# Fitting a minibinder to a DUF6221 family protein

How can a binder cover greasy side chains when charged ones lie all around them? That is the problem posed by this mostly helical site on a DUF6221 family protein from an unclassified Nocardiopsis. Its leucines, isoleucine and methionine invite burial, while its arginines and glutamates need water or a polar partner.

Target sequence: MTRTDPHLGRSGTSMTIVEFLNARLDEEQAVARKARPGPWHADGEGAKVLDGAGSPVVEAGGSPDTARHIARHHPERVLREVALRRRMIQEIDEYTRFSGKRLDGELARQVLGALAGAYSDHPDHRAEWTV

Starting 91-residue minibinder: MKLTSKERARLILEGVPPLLAERMREEGVPLDPSYADLIVQLAAVKAGIRVQDKLDSGDLEGLTFEELLRKAVEEAYDIAMEIYEEYSSSN

In silico complex, binder last:
């Protein structure tokens, strides 16, 4: 019972891989929602990233390739990618809960582990999730 | 034939995605590279779950690995088109 835990400041509570992934996706979503809306495009010569009205979003350090990379990953694209990853996590998590472990032991480990690999440098990432 | 858990995972994660992507290209589906891989992988996972449910019920008993793979690709194609249309209409 959570109401009997007197040590509210204690760290080190482990999370499931699904909880870890949803936390990372929540963070990506929050950043994307606060950014200037896309679409963005690169001004190749100036190494600038511009919004749809042609207003500057960012200077890319004199690198046209960096500007193209940044523009490609505009917030609406990030939000679409987050939504698809959430759907994949939901499918695996729902299947695990309703179907038992017939398929989900190895499939869940491989799918969720691969997704978590994108965040392998995050301090909460656990080595046992590596696939 | 019966698949081990590892063989089923390989079918879903390694077998279906390239065949599904090829099928979608052959049918002229415009795959935006920005999220095409995610759609293909999600469809493969969902198709694999449906194929596994059918195996568990005895529906696909006796099929070879190749026949199961082809069945999974057909399931995944229908699913991928549903996701593609849903995702595209929210553009």
């Amino acid at each position: 019972m959570t109401r009997t835990d007197p040590h509210l400041g204690r760290s080190g509570t482990s999370m499931t891989i699904v909880e870890f992934l949803n936390a990372r996706l929540d963070e990506e979503q929050a950043v994307a929602r606060k950014a200037r809306p896309g679409p963005w495009h690169a001004d190749g010569e100036g190494a600038k990233v511009l919004d749809g009205a042609g207003s500057p979003v960012v200077e890319a350090g004199g690198s046209p390739d960096t500007a193209r990379h940044i523009a490609r990953h505009h917030p609406e694209r990030v939000l679409r990618e987050v939504a698809l990853r959430r759907r994949m996590i939901q499918e695996i998590d729902e299947y695990t809960r309703f179907s038992g472990k017939r398929l989900d032991g190895e499939l869940a480990r491989q799918v969720l582990g691969a997704l978590a690999g994108a965040y392998s440098d995050h301090p909460d990432h656990r080595a046992e999730w590596t696939v | 034939m019966k698949l081990t858990s590892k063989e089923r995972a390989r079918l879903i994660l390694e077998g279906v995605p390239p065949l599904l992507a090829e099928r979608m290209r052959e049918e002229g589906v415009p795959l935006d590279p920005s999220y095409a891989d995610l759609i293909v992988q999600l469809a493969a996972v969902k198709a694999g779950i449906r194929v596994q449910d059918k195996l568990d019920s005895g529906d696909l008993e006796g099929l070879t690995f190749e026949e199961l793979l082809r069945k999974a690709v057909e399931e995944a194609y229908d699913i991928a088109m549903e996701i593609y249309e849903e995702y595209s209409s929210s553009n």

Every structure here, and every verdict on whether binding rises, falls or holds, is computed rather than measured. Each trial makes one mutation in the incumbent, the best design so far.

## Trial 1: I12V

After I12V, does the binder hold the target more or less avidly?

Result: More avidly, the prediction says.

In the binder's first helix, isoleucine and the smaller valine both rest against target Leu107. Nearby, binder Ser5 gains a hydrogen bond to the backbone of target Glu106, and binder Arg8 meets target Asp104. Removing one carbon may let the helix settle more comfortably. I12V is carried forward.

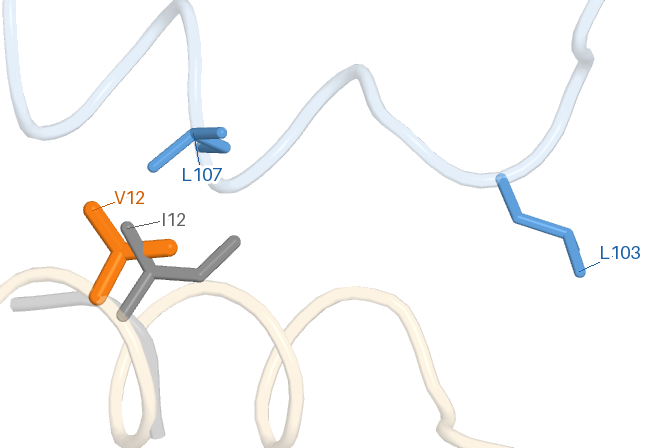
I12V beside target Leu103 and Leu107, with the old side chain gray, the new one orange and target residues blue. Each close-up shows one of several predicted models, with close polar atoms joined by dashes; the text follows the consensus of the predictions, so the two can differ.

## Trial 2: A9T

Does A9T make this a weaker binder?

Result: No, predicted binding is about the same.

Ala9, in the binder's first helix, contacts target Glu106. Threonine also reaches target Leu107 and hydrogen-bonds to its backbone, while binder Ser34 bonds to target Glu81. However, binder Arg8 and Gln41 lose target Asp104 and Met88, respectively. Gains and losses may cancel, and the incumbent stays.

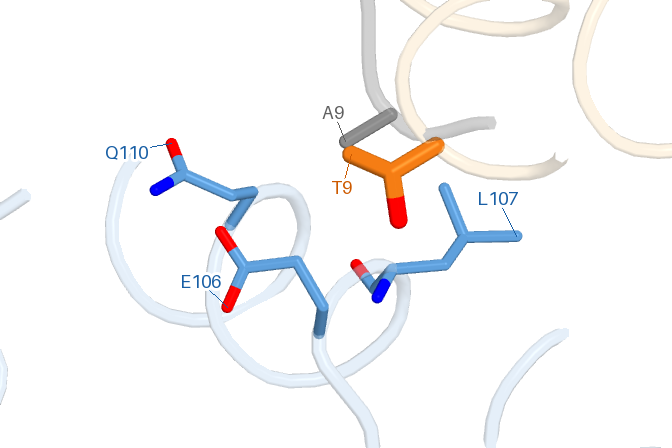
A9T with target Glu106, Leu107 and Gln110.

## Trial 3: L42F

If the incumbent acquires L42F, which way does binding move?

Result: Downward, as modelled.

From the binder's second helix, Leu42 lies against target Arg87 and Met88. Phenylalanine adds target Leu84 and Glu91, but binder Ser5 and Ala9 lose their hold on target Glu106, and binder Val45 trades target Ile92 for Val111. The bulky ring may unseat other parts of the interface. Leucine stays.

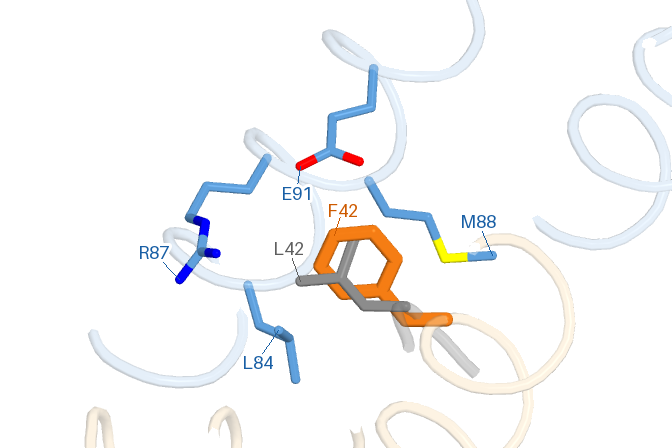
L42F among target Leu84, Arg87, Met88 and Glu91.

## Trial 4: S5H

With S5H, is binding more or less avid?

Result: Far less avid, by computation.

Binder Ser5 hydrogen-bonds to the backbone of target Glu106, whereas histidine only grazes that residue. Binder Arg8 also leaves target Asp104. A small hydroxyl can probably approach the backbone in a way that an imidazole ring cannot. Serine is retained.

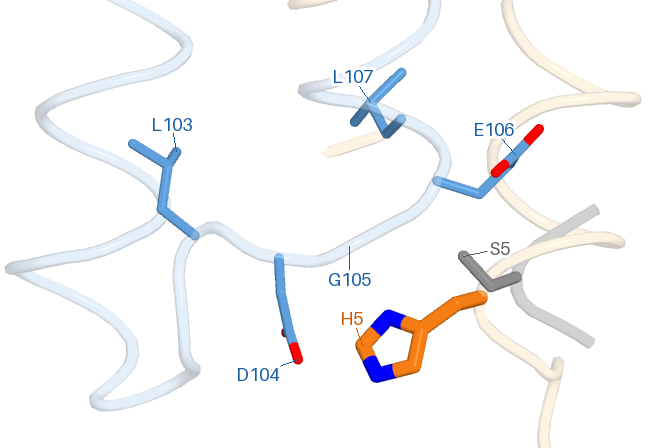
S5H beside the target stretch from Leu103 to Leu107.

## Trial 5: L38V

Does L38V weaken the binder's grip?

Result: Yes, it is predicted to be much weaker.

Leu38, in the binder's second helix, spans target Glu81, Leu84 and Arg85. The shorter valine misses Glu81. Binder Leu13 and Val45 pick up target Val111, but the links from binder Ser5 and Arg8 disappear. Leucine's reach may help position the whole binder, and it remains in place.

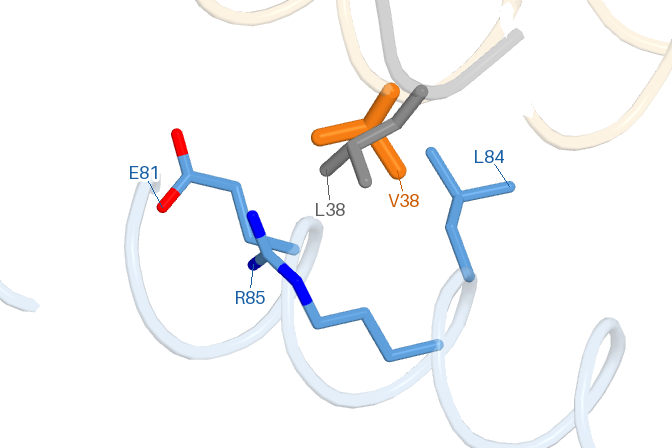
L38V with target Glu81, Leu84 and Arg85.

## Trial 6: K6V

Suppose the incumbent takes on K6V: where does binding go?

Result: Down, according to the prediction.

Lys6, in the binder's first helix, only brushes target Glu106. Valine makes no lasting contact, and binder Gln41 loses target Met88. Lysine's positive charge may attract the glutamate even without close packing, and valine is also less suited to helices. Lysine stays.

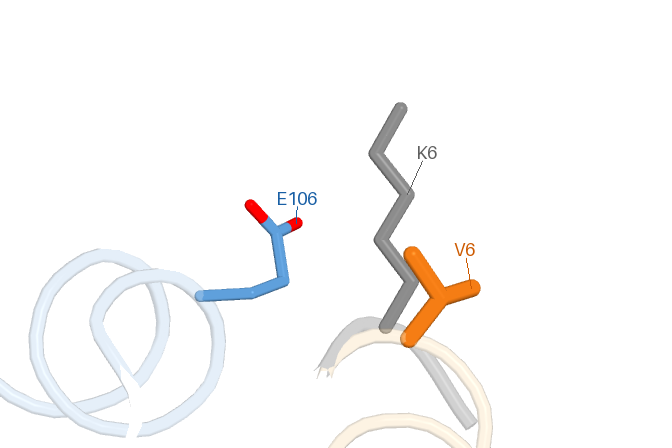
K6V and target Glu106.

## Trial 7: V45L

After V45L, does the binder engage more or less avidly?

Result: More avidly, as computed.

Val45, in the binder's second helix, contacts target Ile92. Leucine keeps that contact and extends to target Met88, Glu91 and Leu107. It appears to fill a largely hydrophobic space that valine leaves open. V45L joins I12V in the incumbent.

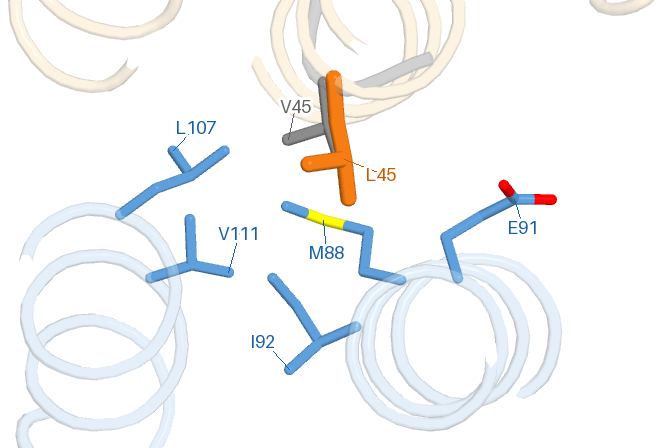
V45L among target Met88, Glu91, Ile92, Leu107 and Val111.

## Trial 8: L13A

Is the binder weaker with L13A?

Result: Yes, far weaker in the prediction.

Leu13, in the binder's first helix, sits against target Leu107 and Gln110. Alanine keeps only a faint contact with Leu107. A lone methyl group probably covers too little of this surface. The mutation is dropped.

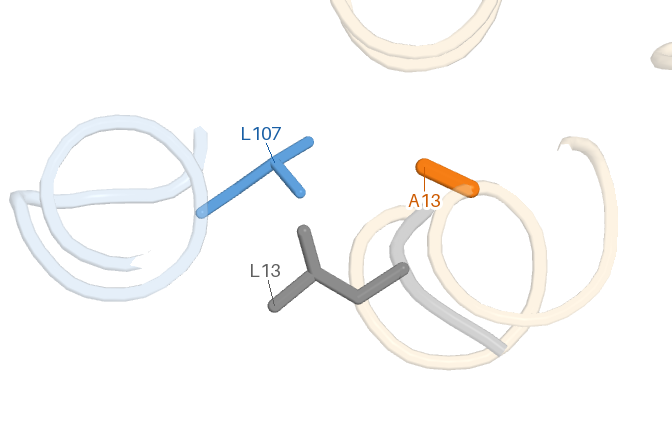
L13A near target Leu107, with the old binder superimposed on the new pose.

## Trial 9: L13F

Were the incumbent to acquire L13F, how would binding shift?

Result: Sharply downward, as modelled.

Despite its size, phenylalanine gives up leucine's contact with target Leu107 and merely skims Gln110. Binder Ala9, Leu45 and Tyr87 also lose target Glu106, Glu91 and Arg87, respectively. Losses across all three binder helices suggest that the ring disturbs the overall fit. The incumbent stands.

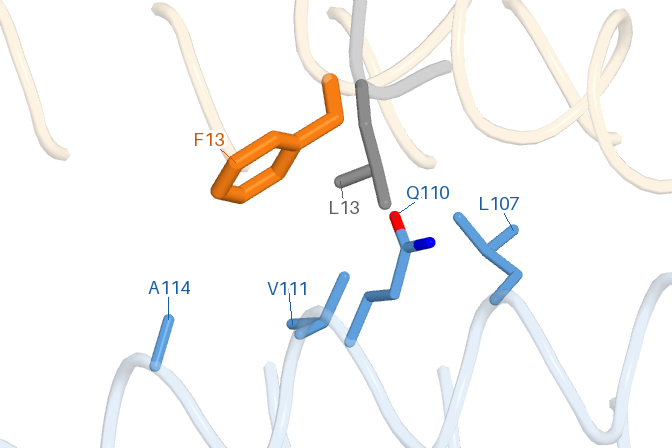
L13F with target Leu107, Gln110, Val111 and Ala114.

## Trial 10: N91W

Does N91W leave binding more or less avid?

Result: Apparently neither; computed binding looks unchanged.

The binder's last residue lies in a loop and hardly reaches target Arg80, whether it is asparagine or tryptophan. Binder Tyr87 loses target Arg87 at no evident cost. A large aromatic group seems to offer little at this fringe, and asparagine stays.

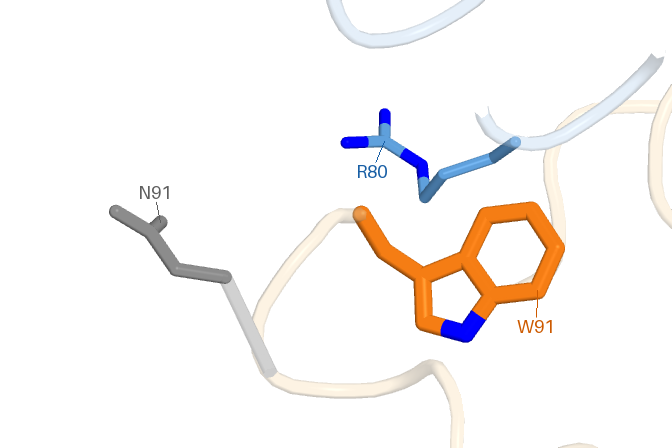
N91W near target Arg80, with the old binder overlaid on the new pose.

## Trial 11: L45A

Does L45A make for a weaker binder?

Result: Yes, predicted binding is far weaker.

Binder Leu45 bridges target Met88, Glu91, Ile92 and Leu107. With alanine, the binder cannot be placed reliably on the target, so its contacts are uncertain. A hollow left in the hydrophobic interface is a plausible cause. Leucine is kept.

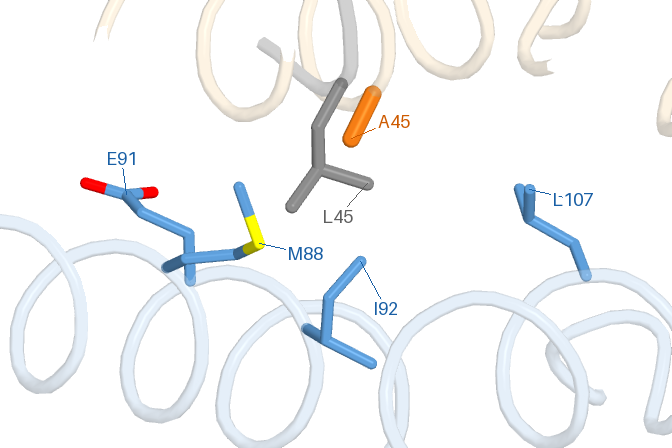
L45A with target Met88, Glu91, Ile92 and Leu107.

## Trial 12: L45F

If L45F enters the incumbent, which direction does binding take?

Result: Steeply downward, by computation.

Phenylalanine keeps target Ile92 and Leu107 and reaches Tyr95, but loses Met88 and Glu91. Binder Ala9, Lys46 and Tyr87 also lose their packing against target Glu106, Glu91 and Ala83, respectively. A broad, flat ring seems a poor match for this space. The incumbent is unchanged.

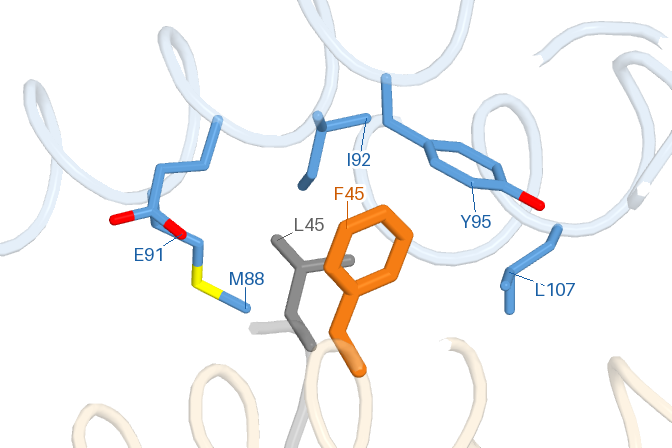
L45F among target Met88, Glu91, Ile92, Tyr95 and Leu107.

## Trial 13: L45M

After L45M, is the target held more or less avidly?

Result: Much less avidly, the prediction says.

Methionine retains target Glu91 and Ile92 but misses Met88 and Leu107. Packing also lapses between binder Lys46 and target Glu91, and between binder Tyr87 and target Arg87. Since methionine is hydrophobic and close to leucine in size, leucine's branched shape probably matters. Leucine remains.

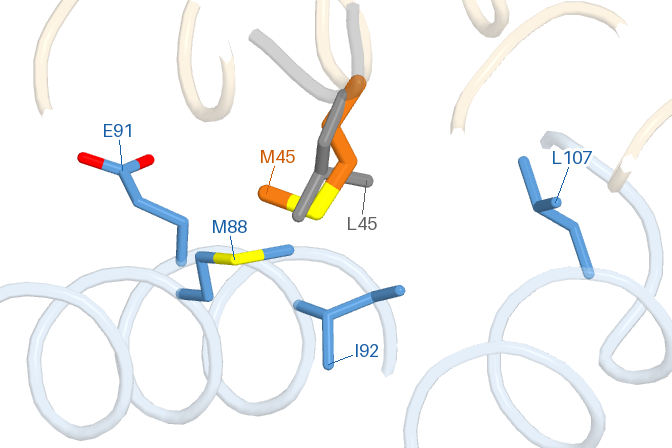
L45M beside target Met88, Glu91, Ile92 and Leu107.

## Trial 14: L13T

Does L13T weaken binding?

Result: No, it is predicted to strengthen it.

Where binder Leu13 nestles against target Leu107 and Gln110, threonine makes only glancing contacts with those residues and Val111. The contacts do not explain the gain. Given the alanine and phenylalanine results, an intermediate size may fit best, with a hydroxyl perhaps suiting the partly polar surroundings. L13T is carried forward with I12V+V45L.

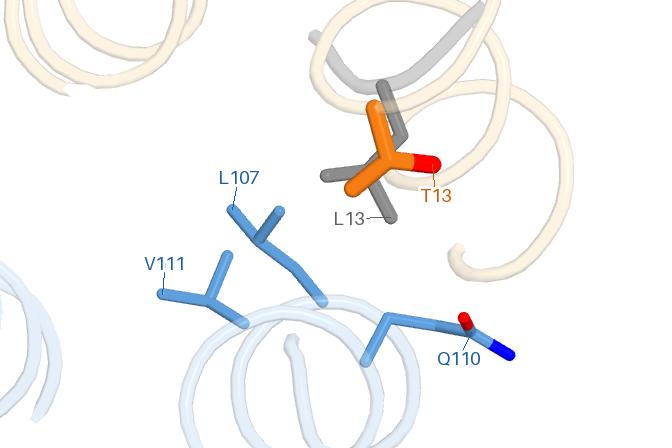
L13T with target Leu107, Gln110 and Val111.

## Trial 15: A9T

If the incumbent, now I12V+L13T+V45L, acquires A9T, where does binding move?

Result: Probably nowhere; the prediction stays about flat.

Binder Ala9 now contacts both target Glu106 and Leu107. Threonine adds target Gln110 and again hydrogen-bonds to the Leu107 backbone. In both backgrounds, that bond may only repay the cost of stripping water from the hydroxyl. Alanine stays.

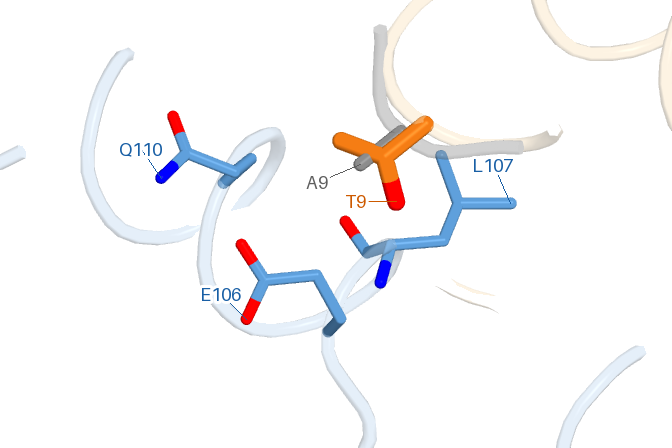
A9T beside target Glu106, Leu107 and Gln110.

## Trial 16: I83M

With I83M, does the binder attach more or less avidly?

Result: Far less avidly, as modelled.

Ile83, in the binder's third helix, lightly touches target Leu84 and Arg87. Methionine grazes only Arg87, and binder Tyr87 loses target Ala83. These small changes hardly explain so large a drop, though isoleucine may help brace the binder's own helices. The mutation is dropped.

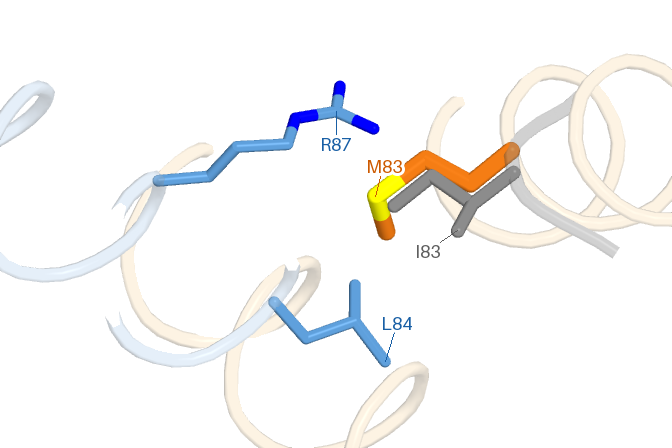
I83M with target Leu84 and Arg87.

## The final design: I12V+L13T+V45L

The best design overall carries I12V+L13T+V45L. It is predicted to bind far better than the starting design, and its interface is modelled with confidence.

Final sequence: MKLTSKERARLVTEGVPPLLAERMREEGVPLDPSYADLIVQLAALKAGIRVQDKLDSGDLEGLTFEELLRKAVEEAYDIAMEIYEEYSSSN

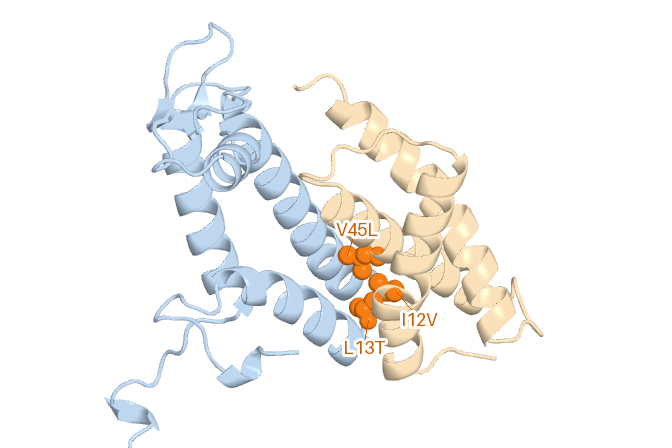
The whole final complex, with the target pale blue, the binder pale orange and the side chains of I12V+L13T+V45L as orange spheres.

## What this target wants from a binder

The predictions favor a closely fitted aliphatic face on the binder's second helix. Leu38 covers target Glu81, Leu84 and Arg85; binder Leu42 meets target Arg87 and Met88; and binder Leu45 links target Met88, Glu91, Ile92 and Leu107. Leucine outperforms every alternative tried at these positions.

On the binder's first helix, they favor mostly compact side chains: serine at 5 for its bond to the backbone of target Glu106, alanine or threonine at 9, valine at 12 and threonine at 13. Binder Lys6 and Ile83 are worth keeping, although their contacts look modest.

Around this core, the final model has salt bridges from binder Arg8, Lys46 and Glu86 to target Asp104, Glu91 and Arg87, respectively, and binder Tyr35 and Tyr87 lie against target Arg80 and Leu84. No trial mutates these residues, so their individual worth is untested.

The predictions argue against phenylalanine at binder positions 13, 42 and 45, alanine at 13 and 45, methionine at 45 and 83, valine at 6 and 38, and histidine at 5. Extra bulk or an extra hydrogen bond does not by itself improve predicted binding, so judge each side chain by how the whole interface settles around it.